Researcher: The target is a nuclear transport factor 2 family protein from Microbacteriaceae. Its site mixes greasy strands and proline-rich loops with scattered polar groups, so a binder must cover nonpolar surface without stranding charges or hydrogen-bonding partners.

The target sequence is: MSTATHEIQQVIARYGWALDAHDHDALAALHHEDAEWTFAVGSHVVMGPLRGRDAIIALASTAPDGPPVQQRHVLTNIVVSDTLNGTSRATAYLTLIAAHDATPVIAATGTATFTLRETEGTWSIEMLLISFDNPPLPR

The starting minibinder, with three helices, is: MSFESLVLAYFSEFSPDEDEKILEYLEEAVDRAIEAMKGLSPEEKEELKKKQRENLRKAFEMWREYRERQRRRKQ

In silico complex, binder last:
Amino acid sequence: MSTATHEIQQVIARYGWALDAHDHDALAALHHEDAEWTFAVGSHVVMGPLRGRDAIIALASTAPDGPPVQQRHVLTNIVVSDTLNGTSRATAYLTLIAAHDATPVIAATGTATFTLRETEGTWSIEMLLISFDNPPLPR
Amino acid sequence: MSFESLVLAYFSEFSPDEDEKILEYLEEAVDRAIEAMKGLSPEEKEELKKKQRENLRKAFEMWREYRERQRRRKQ
Repeated sequence: MSTATHEIQQVIARYGWALDAHDHDALAALHHEDAEWTFAVGSHVVMGPLRGRDAIIALASTAPDGPPVQQRHVLTNIVVSDTLNGTSRATAYLTLIAAHDATPVIAATGTATFTLRETEGTWSIEMLLISFDNPPLPR
Repeated sequence: MSFESLVLAYFSEFSPDEDEKILEYLEEAVDRAIEAMKGLSPEEKEELKKKQRENLRKAFEMWREYRERQRRRKQ
């Protein structure tokens, strides 16, 4: 496994951890200043492209009142492309798990597509598309 | 909770009576994010906000219809 591939897998893992922990500083540190973010469900773009790290963090900093439902952004089946000109592409399956009381549920399935850029030995997210397969159904 | 997971949780758990309140909350979050974008004039930001609000509401309308079709299949 190349050093770039290993570092990129770490960025992707830290992305999930930062979202789940509501760690906006960690989330910001993973993004390139000019990063782009898009969110889609069932081929419909719900939001984006949203451009700029500050804009992405502003959106991520939204929290409703009340006790949070713990979620797990589980990123698996990660495929990292070869690096070209300090840029690499990675794709992953995304499984969103939500914990309610004693019974976790799968809230959504989809993919996450990353473009990453290396700057002075540090890899950061330059573009992210989160695409869920279908809207969830009521339980 | 991330924005995408909040949208999905809202759609799965909330009744139509609560739709407008939660959509307004999500739209305010989108507006704040767009205000933080660089390289856009105030007029460009307002146009983008209108477009994103429309996209969000259209998604919820589509997903409401999808839920009704699934409920009818169970009947």

Modeller: Every structure and every change in binding here is computed, not measured. Mutations are always in the binder, and the residues they touch are the target's.

Researcher: What does S2P/S5D do, at the start of helix 1?

Modeller: Predicted binding is essentially unchanged, so the starting sequence remains the working design. Pro2 gives up serine's hydrogen bond to His73 and rests against Leu19. Asp5 bonds to His73 instead of Gln71, so the exchanges may cancel.

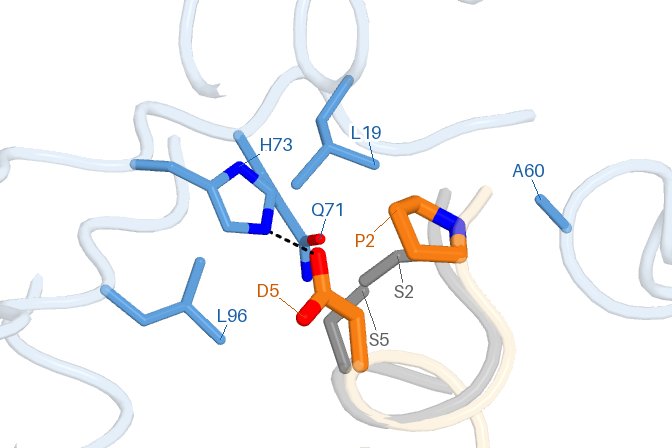
S2P/S5D near target Leu19, Gln71 and His73, with old side chains gray, new ones orange and target residues blue. Here and below, any dashes link polar atoms that lie close in one sampled model; the description keeps to bonds found in a majority of the models.

Researcher: And A36I/M37D, where helix 2 ends?

Modeller: The modelled interaction gets weaker, and both are dropped. Ile36 keeps alanine's partners, Asp54 and Ala55. Met37 lies against Leu50 and Arg51, whereas Asp37 only grazes Arg51, so lost nonpolar cover may be the cost.

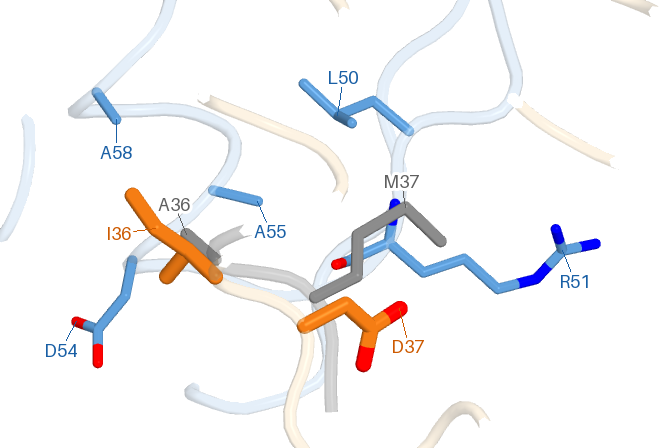
A36I/M37D beside target Leu50, Arg51, Asp54 and Ala55.

Researcher: What about L8I/V30I/Q52N, one in each helix?

Modeller: Predicted binding is stronger, and this becomes the working design. Ile8 keeps Phe132 and trades Pro136 for Ala107 and Ala108. Ile30 and Asn52 both stay on Met47, and Asn52 preserves the hydrogen bond to Gly48's backbone. A snugger fit is plausible, but no single mutation can be credited.

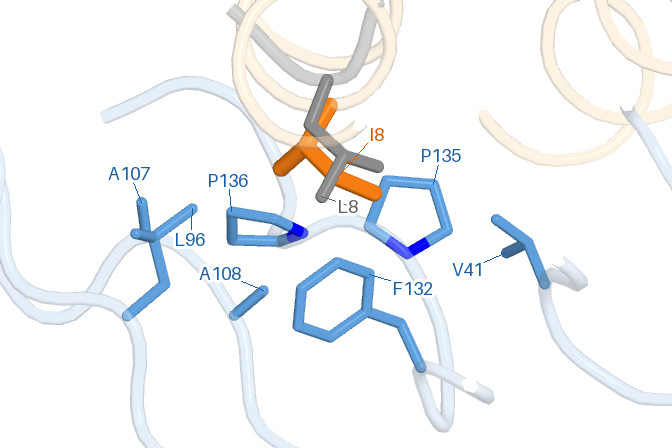
L8I among target Ala107, Ala108, Phe132 and Pro136.

Researcher: How does F11M/S12R fare, further along helix 1?

Modeller: It makes no real difference to predicted binding and is set aside. Met11 loses phenylalanine's contact with Pro135, while Arg12 reaches Ala107 where serine only brushes Pro136. Loss and gain may balance.

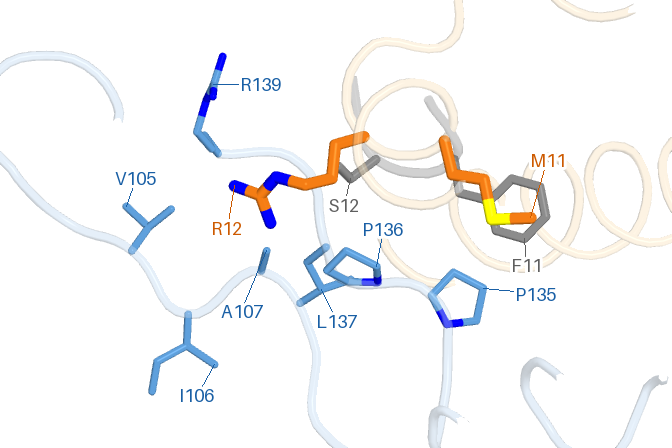
F11M/S12R near target Ala107, Pro135 and Pro136.

Researcher: And A9L/E18K/W63H, spread over the helices?

Modeller: The modelled interaction holds level, so the working design stands. Positions 9 and 18 have no lasting target contact either way. His63 keeps Pro135 but loses tryptophan's reach to Val41 and Asn134, apparently at little cost.

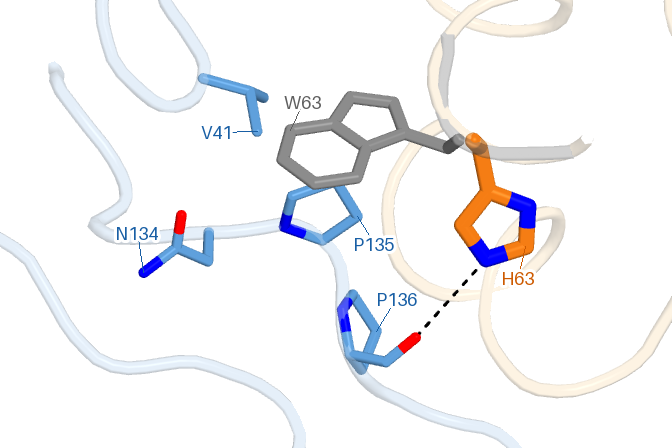
W63H beside target Val41, Asn134 and Pro135.

Researcher: What of F11Y/R32F, in helices 1 and 2?

Modeller: The pair is expected neither to help nor to hurt, and is not kept. Tyr11 leaves Pro135 and just skims Pro136. Phe32 settles on Ala58 and Thr62, which arginine hardly reaches, perhaps compensating.

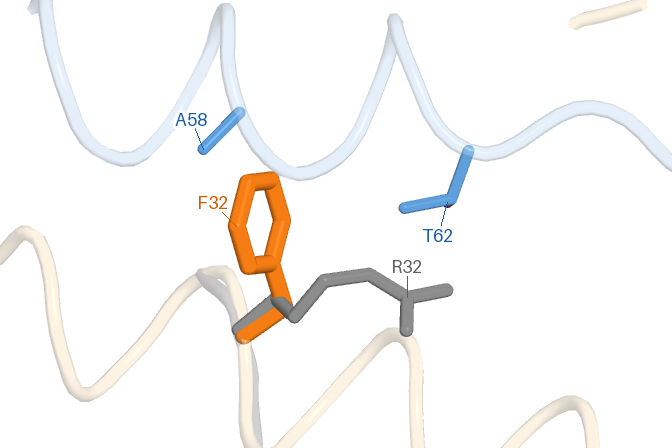
R32F next to target Ala58 and Thr62.

Researcher: Take M37F/A59L, in the loop after helix 2 and in helix 3.

Modeller: This is expected to hurt, so it is left behind. Phe37 adds Ala55 to methionine's partners, and Leu59 presses on Val41, His44 and Val46, where alanine has only glancing contact. The binder's Trp63 loses Val41, so the added bulk may displace existing packing.

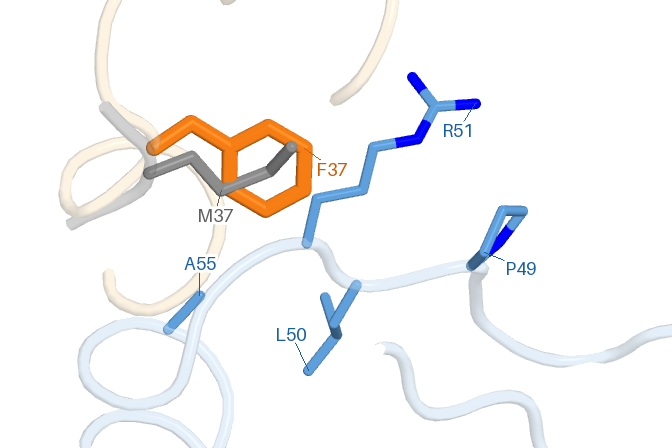
M37F near target Leu50, Arg51 and Ala55.

Researcher: What happens with K38M/R67W, in that same loop and late in helix 3?

Modeller: The modelled interaction gets stronger, and both join the working design. Met38 forfeits lysine's salt bridge to Asp54 and finds no steady partner. Arg67 scarcely meets Pro138, but Trp67 spreads across Pro135, Pro136, Leu137 and Pro138 and hydrogen-bonds to Pro136's backbone. Aromatic rings stack well on prolines, making this the likelier cause, though it is not isolated. The binder's Met1 also gains a backbone bond to Leu19.

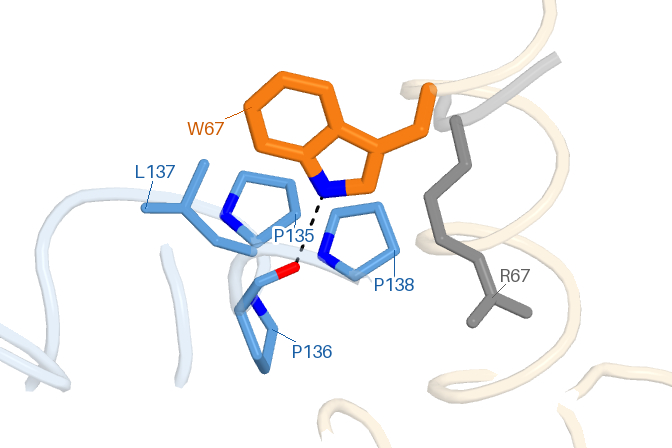
R67W alongside target Pro135, Pro136, Leu137 and Pro138.

Researcher: How about A36N/L56Y, in helices 2 and 3?

Modeller: Predicted binding is much weaker, and neither is adopted. Asn36 adds Ala58 to alanine's contact with Ala55, and Tyr56 leans on Val46 more than leucine does. Yet the binder's distant Met1 loses Leu19 and Gln71, hinting that larger side chains disturb the overall seating.

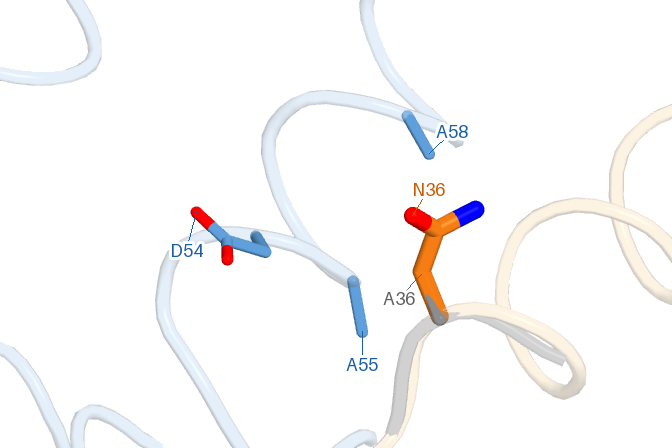
A36N beside target Asp54, Ala55 and Ala58.

Researcher: And E4K/N52P, in helices 1 and 3?

Modeller: The pair is expected to hurt badly and is discarded. Glu4 sits against Phe39, Ile130 and Phe132, and Asn52 bonds to Gly48, but the variant has no reliable modelled arrangement, so its contacts are unknown. Reversing the charge or putting proline in a helix could each be responsible.

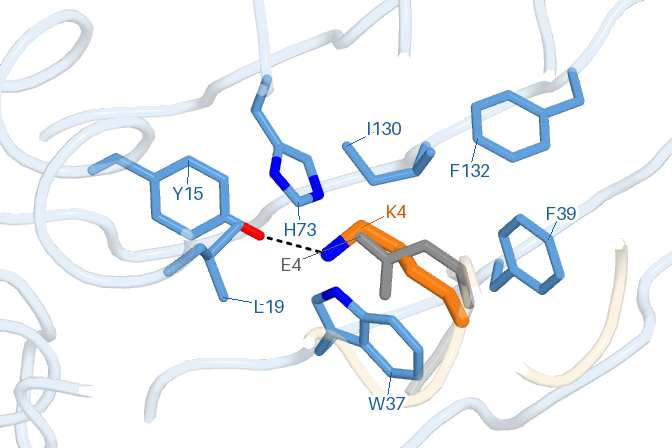
E4K with target Phe39, His73, Ile130 and Phe132.

Researcher: What does F11L/I30L do, in helices 1 and 2?

Modeller: The modelled interaction gets far weaker, so the working design stays. Phe11 now spans Pro136 and Pro138, while Leu11 reaches only Pro136. Leu30 still meets Met47, but the binder's Val7 loses Phe39. Since methionine at 11 passes in an earlier background, altered branching at 30 may matter, though these modest changes hardly explain the drop.

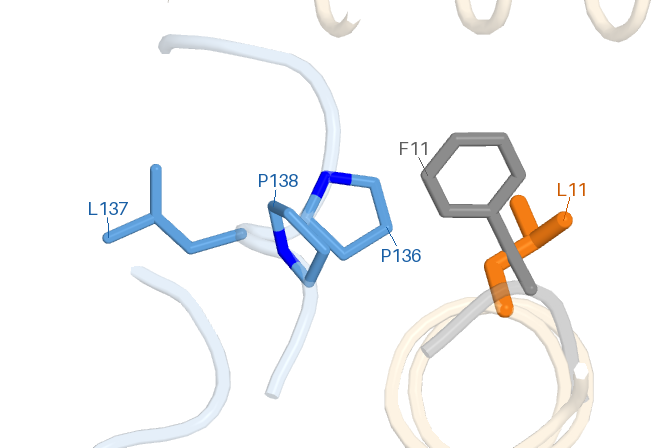
F11L near target Pro136, Leu137 and Pro138.

Researcher: And S12L/M62R, in helices 1 and 3?

Modeller: Weaker predicted binding rules this variant out. In the working design, Ser12 hydrogen-bonds to the backbones of Leu137 and Arg139. Leu12 swaps those bonds for nonpolar contact with Ala107 and Pro136, possibly a poor trade. Arg62 stays on His44, like methionine.

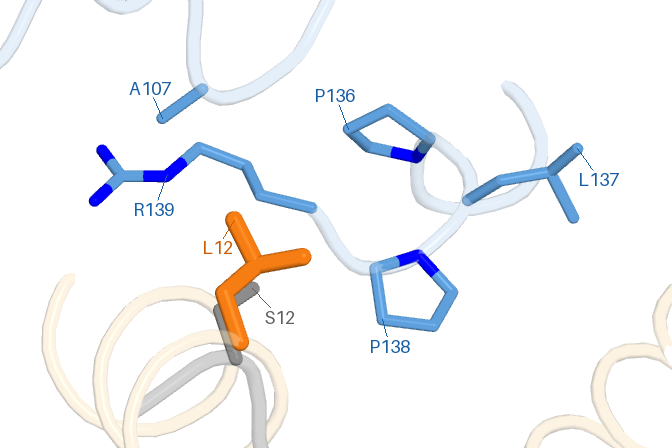
S12L among target Ala107, Pro136, Leu137 and Arg139.

Researcher: What about E4L/I30L/A59Y, across all three helices?

Modeller: Predicted binding is far weaker, and none is retained. Leu4 keeps only Phe39 of glutamate's partners, Leu30 remains on Met47, and Tyr59 extends from Val46 to Val41. The binder shifts, and its Met1 loses Leu19, His22 and Gln71. Crowding at 59 is one possible cause.

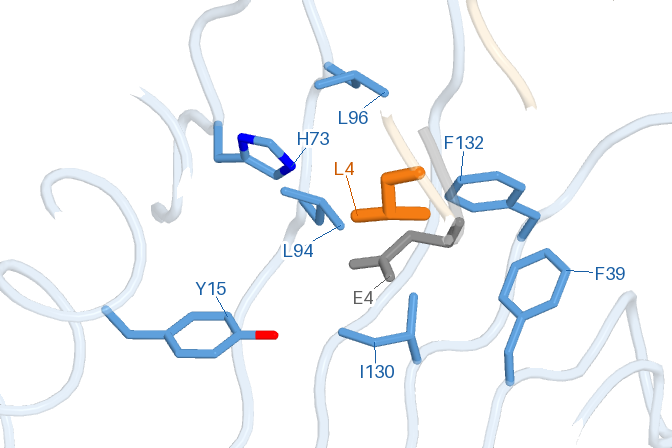
E4L near target Phe39, Ile130 and Phe132.

Researcher: How does E4F/E13R fare, both in helix 1?

Modeller: It is expected to hurt and is not carried forward. Phe4 loses Ile130 but adds Ala108 and Pro136. Arg13 abandons glutamate's salt bridge with Arg139, turning to Pro64 and the backbones of Asp65 and Pro67. The binder's Met1 again loses its usual partners, and the new contacts apparently cannot compensate.

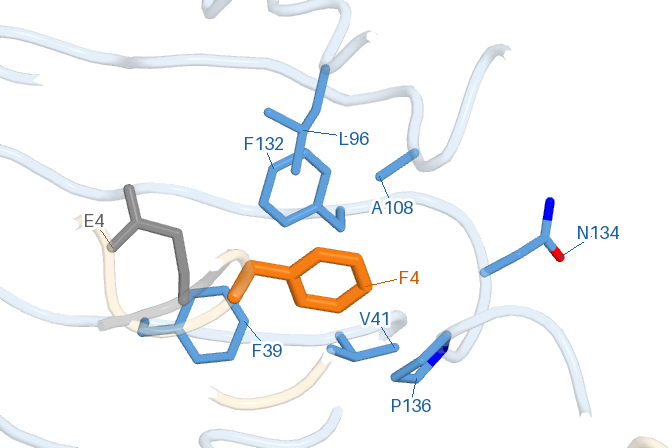
E4F among target Phe39, Ala108, Phe132 and Pro136.

Researcher: And S12K/Y25E/N52Q, again one per helix?

Modeller: The modelled interaction gets much weaker, leaving the working design as it is. Lys12 loses serine's bond to Leu137, and Gln52 bonds to Val46's backbone instead of Gly48's. Tyr25 covers Thr62 and Asp65 and bonds to Ala63's backbone; Glu25 replaces all that with a negative charge near Asp65, which probably repels it.

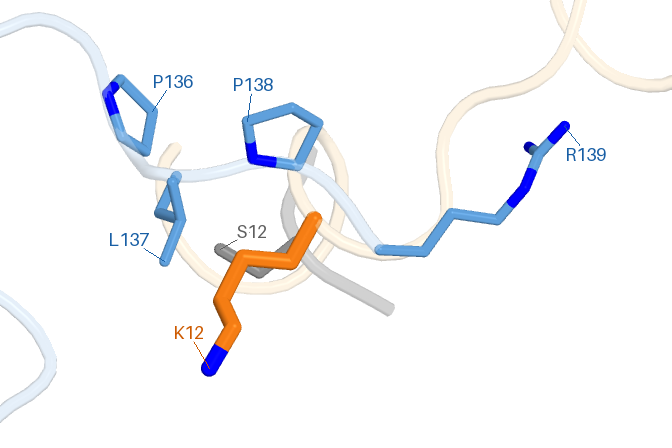
S12K beside target Leu137, Pro138 and Arg139.

Researcher: What does A29D/L56M do, in helices 2 and 3?

Modeller: It is expected to hurt greatly and is also dropped. Asp29 meets Thr62 as alanine does, and Met56 sits more closely on Val46. However, the binder's Leu6 loses Thr62 and its Tyr25 loses the Ala63 bond, suggesting that a carboxylate unsettles this patch.

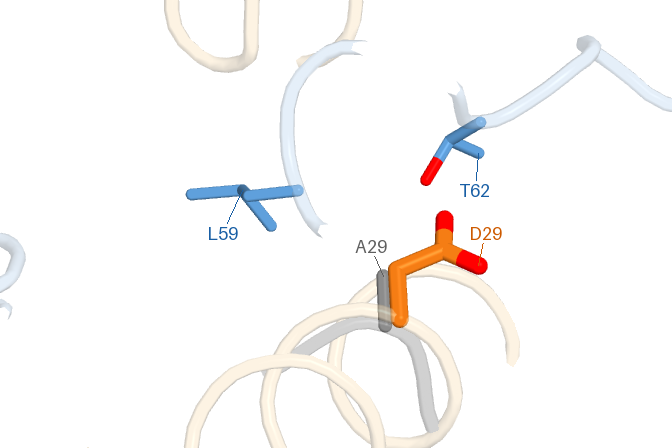
A29D next to target Leu59 and Thr62.

Researcher: Which design is best overall?

Modeller: The one carrying L8I/V30I/K38M/Q52N/R67W, with a confidently modelled interface and much stronger predicted binding than the start.

Its sequence is: MSFESLVIAYFSEFSPDEDEKILEYLEEAIDRAIEAMMGLSPEEKEELKKKNRENLRKAFEMWREYWERQRRRKQ

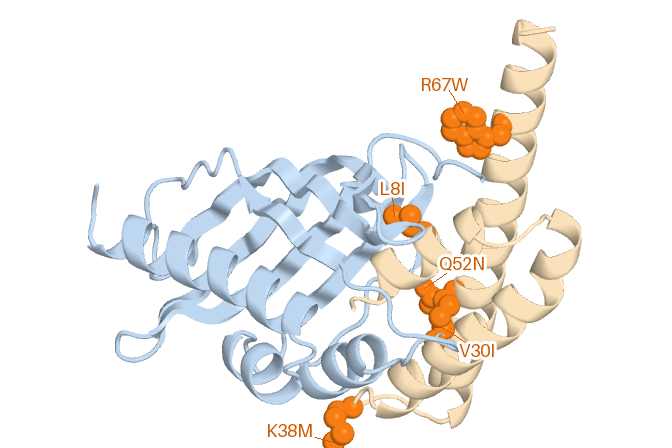
The final complex, with the target pale blue, the binder pale orange and side chains that differ from the start as orange spheres.

Researcher: So what does this target want from a binder?

Modeller: The predictions favor close-fitting nonpolar side chains, though all the evidence comes from grouped mutations. The binder's Phe3, Val7 and Ile8 cover the target's Trp37, Phe39 and Phe132, while its Ile30 and Met37 cover the target's Met47 and Leu50. The target's proline-rich tail seems to suit aromatics, notably the binder's Trp67, alongside its Phe11 and Trp63.

They also favor keeping the binder's polar anchors: small Ser12 and Asn52 for bonds to the target's backbone, Tyr25 for both cover and a hydrogen bond, and Glu13 opposite the target's Arg139. Binder Glu4 is best left despite its greasy surroundings, as is the N-terminal fit against the target's Leu19 and His22.

They disfavor variants with extra bulk at binder positions 36 and 59, acids at 25, 29 or 37, leucine at 30, or proline at 52. Added contact often comes with weaker predicted binding, so a new side chain should leave the rest of the interface in place.